# Tuning a helical minibinder against an endolysin

The starting design is a 63-residue minibinder that lays two helices against an endolysin. All structures and binding outcomes described here are computed predictions, not measurements.

Target sequence: MKLSNNGVAFIKREEGEKLTAYADSVGVLTIGVGHTGAVSGKPITRGMTITQNQSTALLLSDLAWVESSIGKSVKVPLTQNQYDALCSFVFNVGKSAFENSTLLKKLNACDYAGAADQFLQWKRAGNIPDLLLPRRKRERELFKT

Starting binder sequence: QKSIRVSKEILRALQRRFRYLKEEYRQAKRKGMSEETRREFERELTRLIRRIRAAEAELRRLQ

The predicted pose of the binder on its target:
Amino acid sequence: MKLSNNGVAFIKREEGEKLTAYADSVGVLTIGVGHTGAVSGKPITRGMTITQNQSTALLLSDLAWVESSIGKSVKVPLTQNQYDALCSFVFNVGKSAFENSTLLKKLNACDYAGAADQFLQWKRAGNIPDLLLPRRKRERELFKT
Amino acid sequence: QKSIRVSKEILRALQRRFRYLKEEYRQAKRKGMSEETRREFERELTRLIRRIRAAEAELRRLQ
Repeated sequence: MKLSNNGVAFIKREEGEKLTAYADSVGVLTIGVGHTGAVSGKPITRGMTITQNQSTALLLSDLAWVESSIGKSVKVPLTQNQYDALCSFVFNVGKSAFENSTLLKKLNACDYAGAADQFLQWKRAGNIPDLLLPRRKRERELFKT
Repeated sequence: QKSIRVSKEILRALQRRFRYLKEEYRQAKRKGMSEETRREFERELTRLIRRIRAAEAELRRLQ
């Protein structure tokens, strides 16, 4: 399976998108959807701009490990919405966290409702207890529809 | 030795920035903030946490 156009739009809303390079809070040049790597084989420079299509291509490239992780570890059928929601989730929490999650265990037992509820368990960011809960709720809603 | 000292300085700067931004988030939350403003805090705090974890991992590698 591949991330859909709706899935791309969903992730862009959650992660944010900037078509002009900016320095993050510690001075790392960033462009597109959190991209810090090369753009067309060259490092990001101050004032660099990219098109929407370039931003999408960078995001799809940066998501390759996410789709690989889902394809290897999910053993049950997914709807497109379920796949897109998982892509957003895995991109945010990381490969190891996903592959060891109760969410994945329930999903592979065909407990889709239980897997959907497991999104809500992933609400903490560092020592901030509920920072990610609104995002998890949106991902769960997508997964259920 | 120089790499360890630089890595420690980077980690401390990241931690200071995180504490500052977390307090700004708490204050904005108490005053009521738009969902878009809340998403910007979420994105920045999450990016900082990733940077802190990367800096911690690099420091462990050097020690």

The binder's first helix rests Leu14 on target Val26, Phe18 and Lys22 on target Ile128, and Tyr25 on target Leu131. Its second helix adds hydrophobic packing and several polar contacts, many through arginines.

Each trial mutates the incumbent, meaning the best design so far. Residues belong to the binder unless assigned to the target.

## Trial 1: I10W/I49L

Ile10, on the first helix, has no steady contact; Ile49, on the second, rests against target Ala125. The pair is predicted to be beneficial, and the variant becomes the incumbent.

Trp10 reaches target Val26, while Leu49 covers target Ala125 and Gly126. A larger ring and a differently branched side chain may fit these loops better, though their contributions cannot be separated.

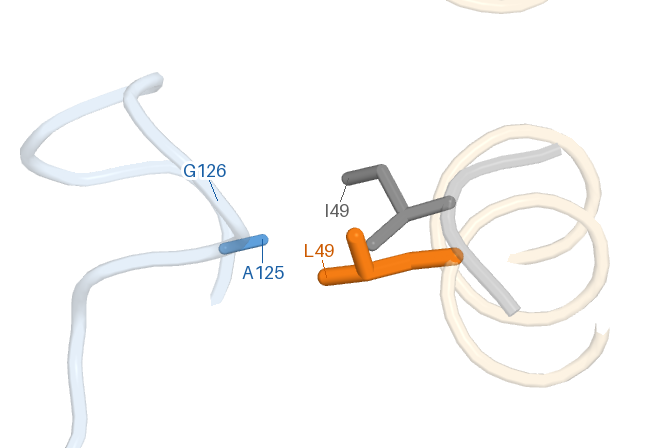
I49L beside target Ala125 and Gly126, with the old side chain gray, the new one orange and target residues blue. Throughout, dashed lines are the polar contacts of just the one model drawn; the discussion ignores those that don't recur across predictions.

## Trial 2: R43Q/R51V

Arg43 hydrogen-bonds to the backbone of target Arg13 and Glu14. Arg51 forms a salt bridge with target Asp24 and touches target Val28. The variant is predicted to bind far more weakly.

No reliable pose emerges. Both mutations remove a positive charge near acidic target residues, which may explain the loss.

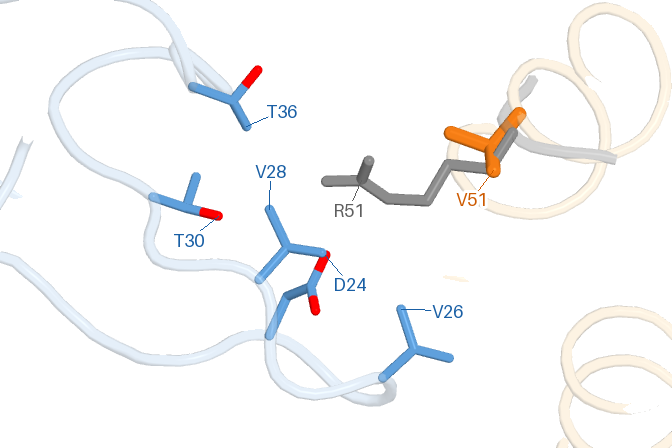
R51V laid onto the incumbent's pose, near target Asp24, Val26 and Val28.

## Trial 3: L45Y/R51M

Leu45 nestles against target Ile128 and Leu131, while Arg51 pairs with target Asp24. Replacing both is predicted to be severely deleterious.

The binder cannot be placed with confidence. Tyrosine may crowd the hydrophobic patch, and methionine, although long, cannot form a salt bridge.

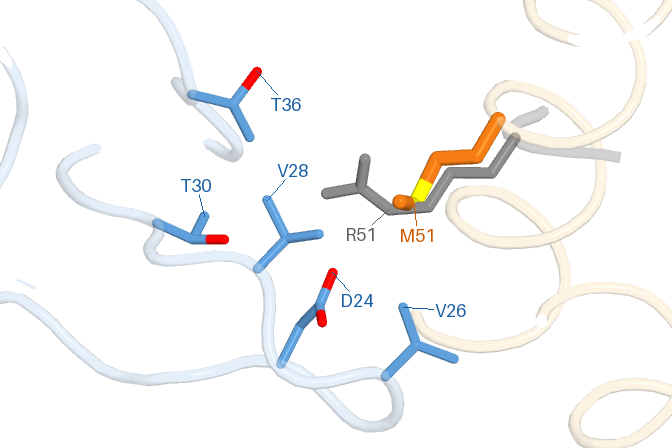
R51M near target Asp24, Val26 and Val28.

## Trial 4: R17Q/L48E

Arg17 leans on target Val26, and Leu48 grazes target Ser25 and Val26. This variant is expected to be a weaker binder.

Gln17 contacts both loop residues. Glu48 hydrogen-bonds to target Ser25 but sits near target Asp24, so repulsion may outweigh the new bond.

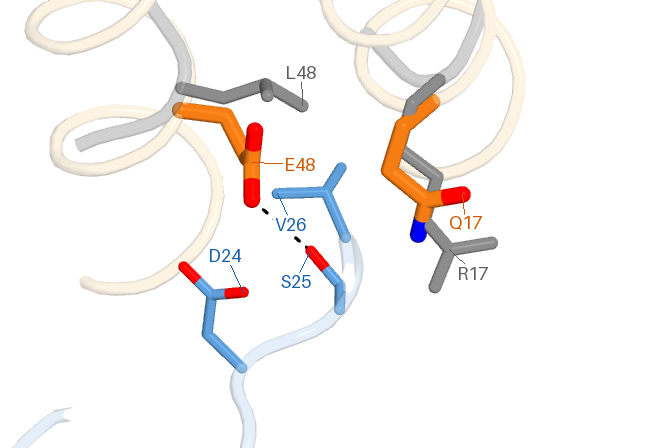
R17Q/L48E beside target Asp24, Ser25 and Val26.

## Trial 5: R17H/R51V

These mutations replace Arg17, against target Val26, and Arg51, the partner of target Asp24. They are predicted to be very harmful.

The pose is uncertain. Every variant lacking Arg51 has fared similarly, suggesting that its salt bridge matters, although each carries a second mutation.

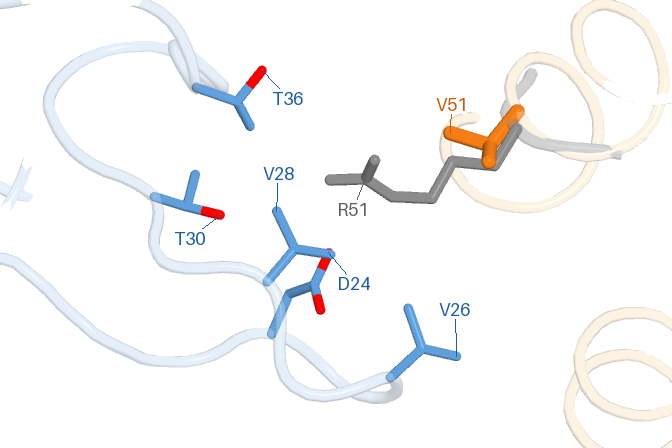
R51V superposed on the incumbent's pose, with target Asp24, Val26 and Val28.

## Trial 6: R38L/R39Q

Arg38 hydrogen-bonds to the backbone of target Leu131 and touches target Pro134. Both it and Arg39 lie near the like-charged target Arg138. The variant is predicted to bind more weakly.

Leu38 has no steady contact, Gln39 only brushes the surface, and Tyr25 leaves target Ile128. Any relief from repulsion apparently fails to repay the lost contacts.

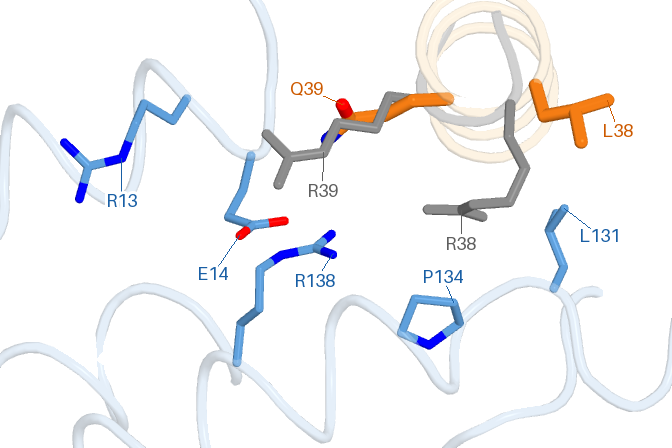
R38L/R39Q with target Arg13, Glu14, Leu131, Pro134 and Arg138.

## Trial 7: Y25L/R43H

Tyr25 covers target Ile128 and Leu131; Arg43 bonds to the backbone of target Arg13 and Glu14. The combination is predicted to be deleterious.

Leu25 scarcely reaches its patch. His43 keeps the bond to target Glu14 but not to target Arg13, and Glu35 loses its salt bridge with target Arg138. Both replacements may be too short.

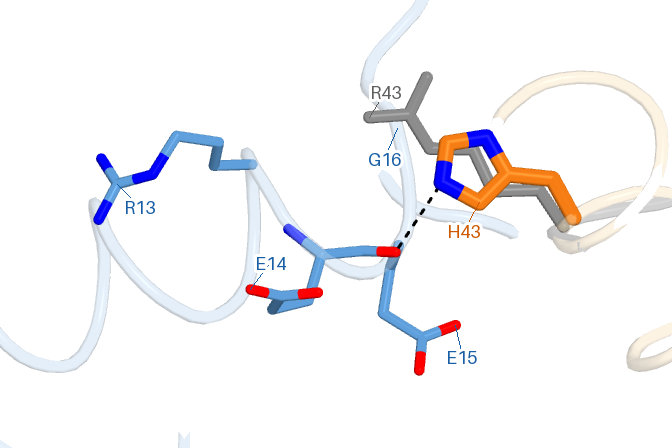
R43H beside target Arg13, Glu14, Glu15 and Gly16.

## Trial 8: R39V/L49A

Arg39 sits near target Arg138, and Leu49 lies across target Ala125 and Gly126. A weaker binder is expected.

Val39 makes no lasting contact, and Ala49 retains only target Ala125. Glu44 and Thr46 gain contacts, but Arg38 loses its backbone bond and Tyr25 leaves target Ile128. Smaller side chains may let the binder settle less snugly.

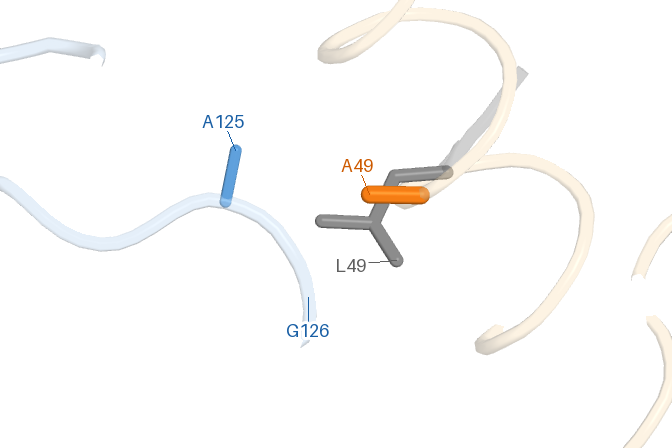
L49A beside target Ala125 and Gly126.

## Trial 9: E44Y/L49N

Glu44 has no steady partner, whereas Leu49 contacts target Ala125 and Gly126. The variant is expected to be a much weaker binder.

There is no dependable pose to inspect. Polar asparagine may suit the loop poorly, consistent with a preference for leucine there, but the bulky tyrosine could also be responsible.

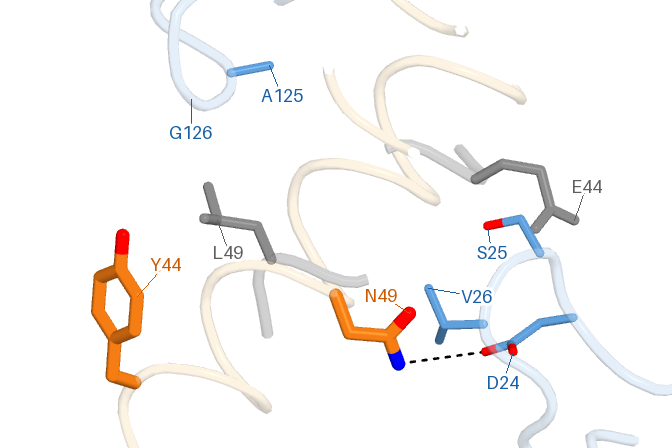
E44Y/L49N with target Asp24, Ser25, Val26, Ala125 and Gly126.

## Trial 10: R38L/R47E

Arg38 and Arg47 hydrogen-bond to the target backbone at Leu131 and Glu15, respectively. Exchanging them is predicted to be highly deleterious.

The binder's placement is unresolved. Neither new side chain can donate those bonds, and Glu47 probably brings negative charge to an already acidic region.

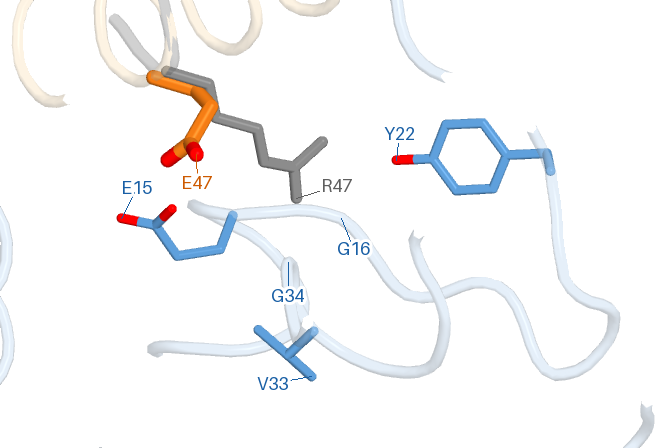
R47E laid onto the incumbent's pose, near target Glu15, Gly16 and Tyr22.

## Trial 11: E35Q/T46Q

Glu35 forms a salt bridge with target Arg138, while Thr46 skims target Asn92 and Leu132. This pair is predicted to be harmful.

Gln46 hydrogen-bonds to target Asn92 and presses against target Leu132, but Gln35 has no steady contact. The lost salt bridge may outweigh those gains, or position 46 may disfavor an amide.

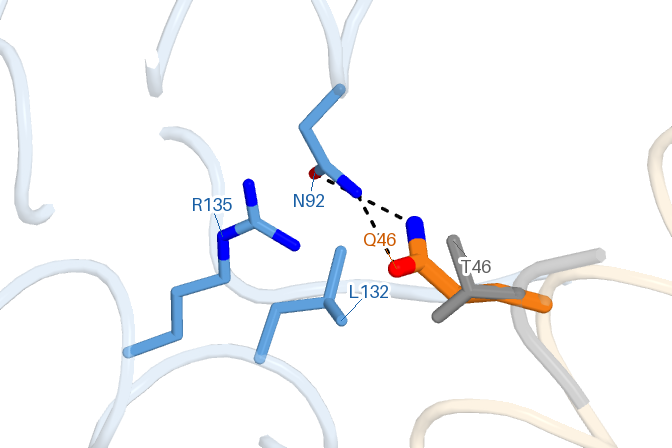
T46Q among target Asn92, Leu132 and Arg135.

## Trial 12: E42I/R43K

Glu42 lies against target Leu131 and Leu132, close to the like-charged target Glu14. Arg43 bonds to the target backbone at Arg13 and Glu14. The variant is predicted to bind much more weakly.

No trustworthy pose results. Lysine preserves charge but lacks arginine's broad hydrogen-bonding group, which may matter here; the isoleucine could equally be at fault.

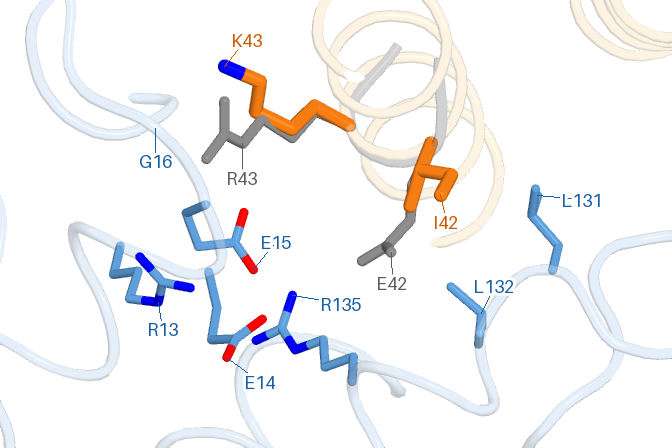
E42I/R43K with target Arg13, Glu14, Glu15, Leu131 and Leu132.

## Trial 13: R39M/T46M

Arg39 sits near the positive charge of target Arg138, and Thr46 only just reaches target Asn92 and Leu132. The mutations are predicted to be helpful, and both join the incumbent.

Met39 rests on target Glu14 and Met46 on target Leu132. Flexible, nonpolar side chains plausibly improve packing while easing repulsion. Glutamine and valine also neutralize position 39, but make little contact and come with different partner mutations.

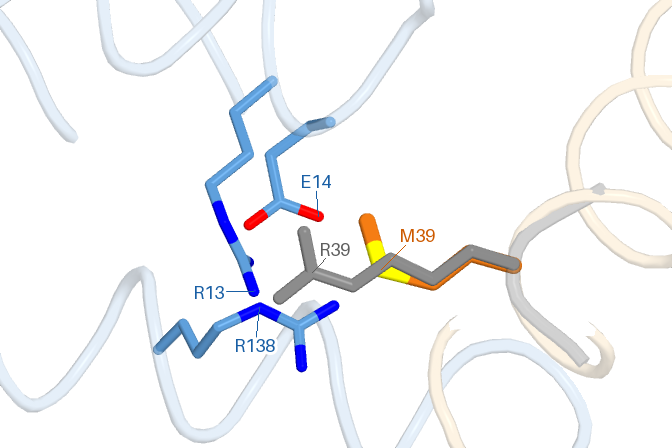
R39M near target Arg13, Glu14 and Arg138.

## Trial 14: M39G/L48F

Met39 contacts target Glu14, while Leu48 lightly touches target Ser25 and Val26. Against the new incumbent, this variant is predicted to bind more weakly.

Phe48 settles on both loop residues, but Gly39 has no steady contact, and Arg17, Phe18 and Arg43 each lose an interaction. Glycine may loosen the helix, or the ring may displace the binder.

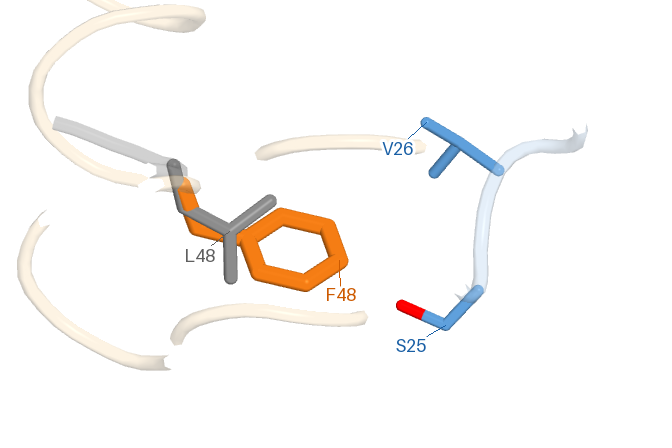
L48F beside target Ser25 and Val26.

## Trial 15: R17M/R50K

In the incumbent, Arg17 touches target Ser25 and Val26, and Arg50 forms a salt bridge with target Glu15. The variant is expected to be a stronger binder and becomes the incumbent.

Met17 keeps the same partners. Lys50 trades the salt bridge for hydrogen bonds to the backbone of target Phe91 and Asn92. Leu48 now meets target Val26, and Glu44 bonds to target Ser25 despite approaching target Asp24. Together these contacts may seat the second helix better.

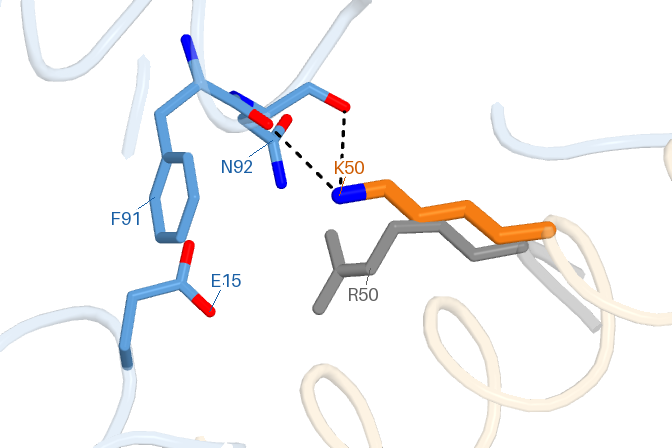
R50K with target Glu15, Phe91 and Asn92.

## Trial 16: L14Y/R38I

Leu14 rests on target Val26; Arg38 bonds to the backbone of target Leu131 and touches target Pro134. The pair is predicted to be very harmful.

Tyr14 keeps its contact, but Ile38 has no steady partner. Trp10 leaves target Val26, Tyr25 leaves target Ile128, and the Glu35 salt bridge breaks. Crowding by tyrosine, loss of the arginine, or both may shift the binder.

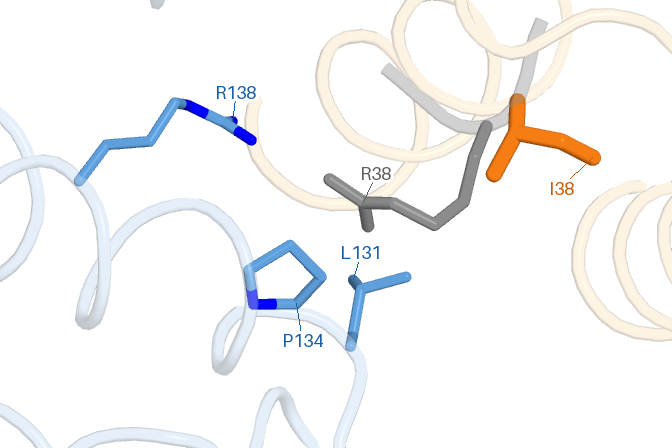
R38I near target Leu131, Pro134 and Arg138.

## The final design

The best design comes from trial 15 and carries I10W/R17M/R39M/T46M/I49L/R50K. It is predicted to bind far more tightly than the starting design, with a confidently modelled interface.

Final binder sequence: QKSIRVSKEWLRALQRMFRYLKEEYRQAKRKGMSEETRMEFERELMRLLKRIRAAEAELRRLQ

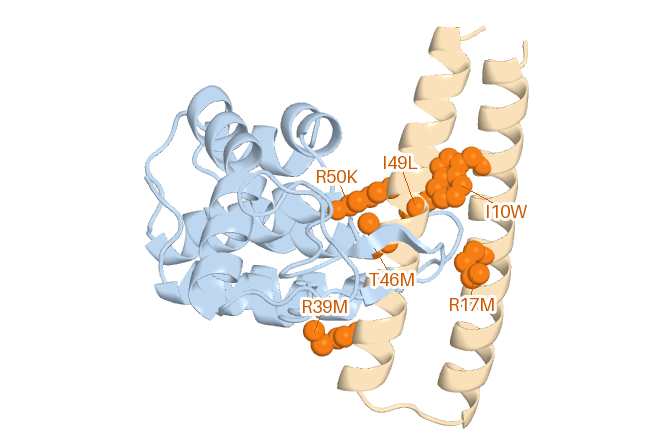
The final complex, with the target pale blue, the binder pale orange and side chains that differ from the start as orange spheres.

## What this target wants from a binder

Because the mutations come in pairs, preferences at single positions are inferences. The predictions favor hydrophobic cover in two regions. Trp10, Leu14, Met17 and Leu48 gather around target Val26. Phe18, Tyr25, Leu45, Met46 and Leu49 cover the target surface from Ala125 to Leu132. Methionine also appears to suit position 39, against target Glu14.

Around this packing, the predictions favor long, charged side chains with specific partners. Arg51 pairs with target Asp24 and Glu35 with target Arg138, while Arg38, Arg43 and Lys50 donate hydrogen bonds to the target backbone.

They disfavor variants that replace Arg38, Arg43 or Arg51, put acids at 47 or 48, place a small or polar residue at 49, or swap the leucines at 14, 45 or 48 for aromatic rings. A new contact is worth judging alongside whatever the rest of the interface loses.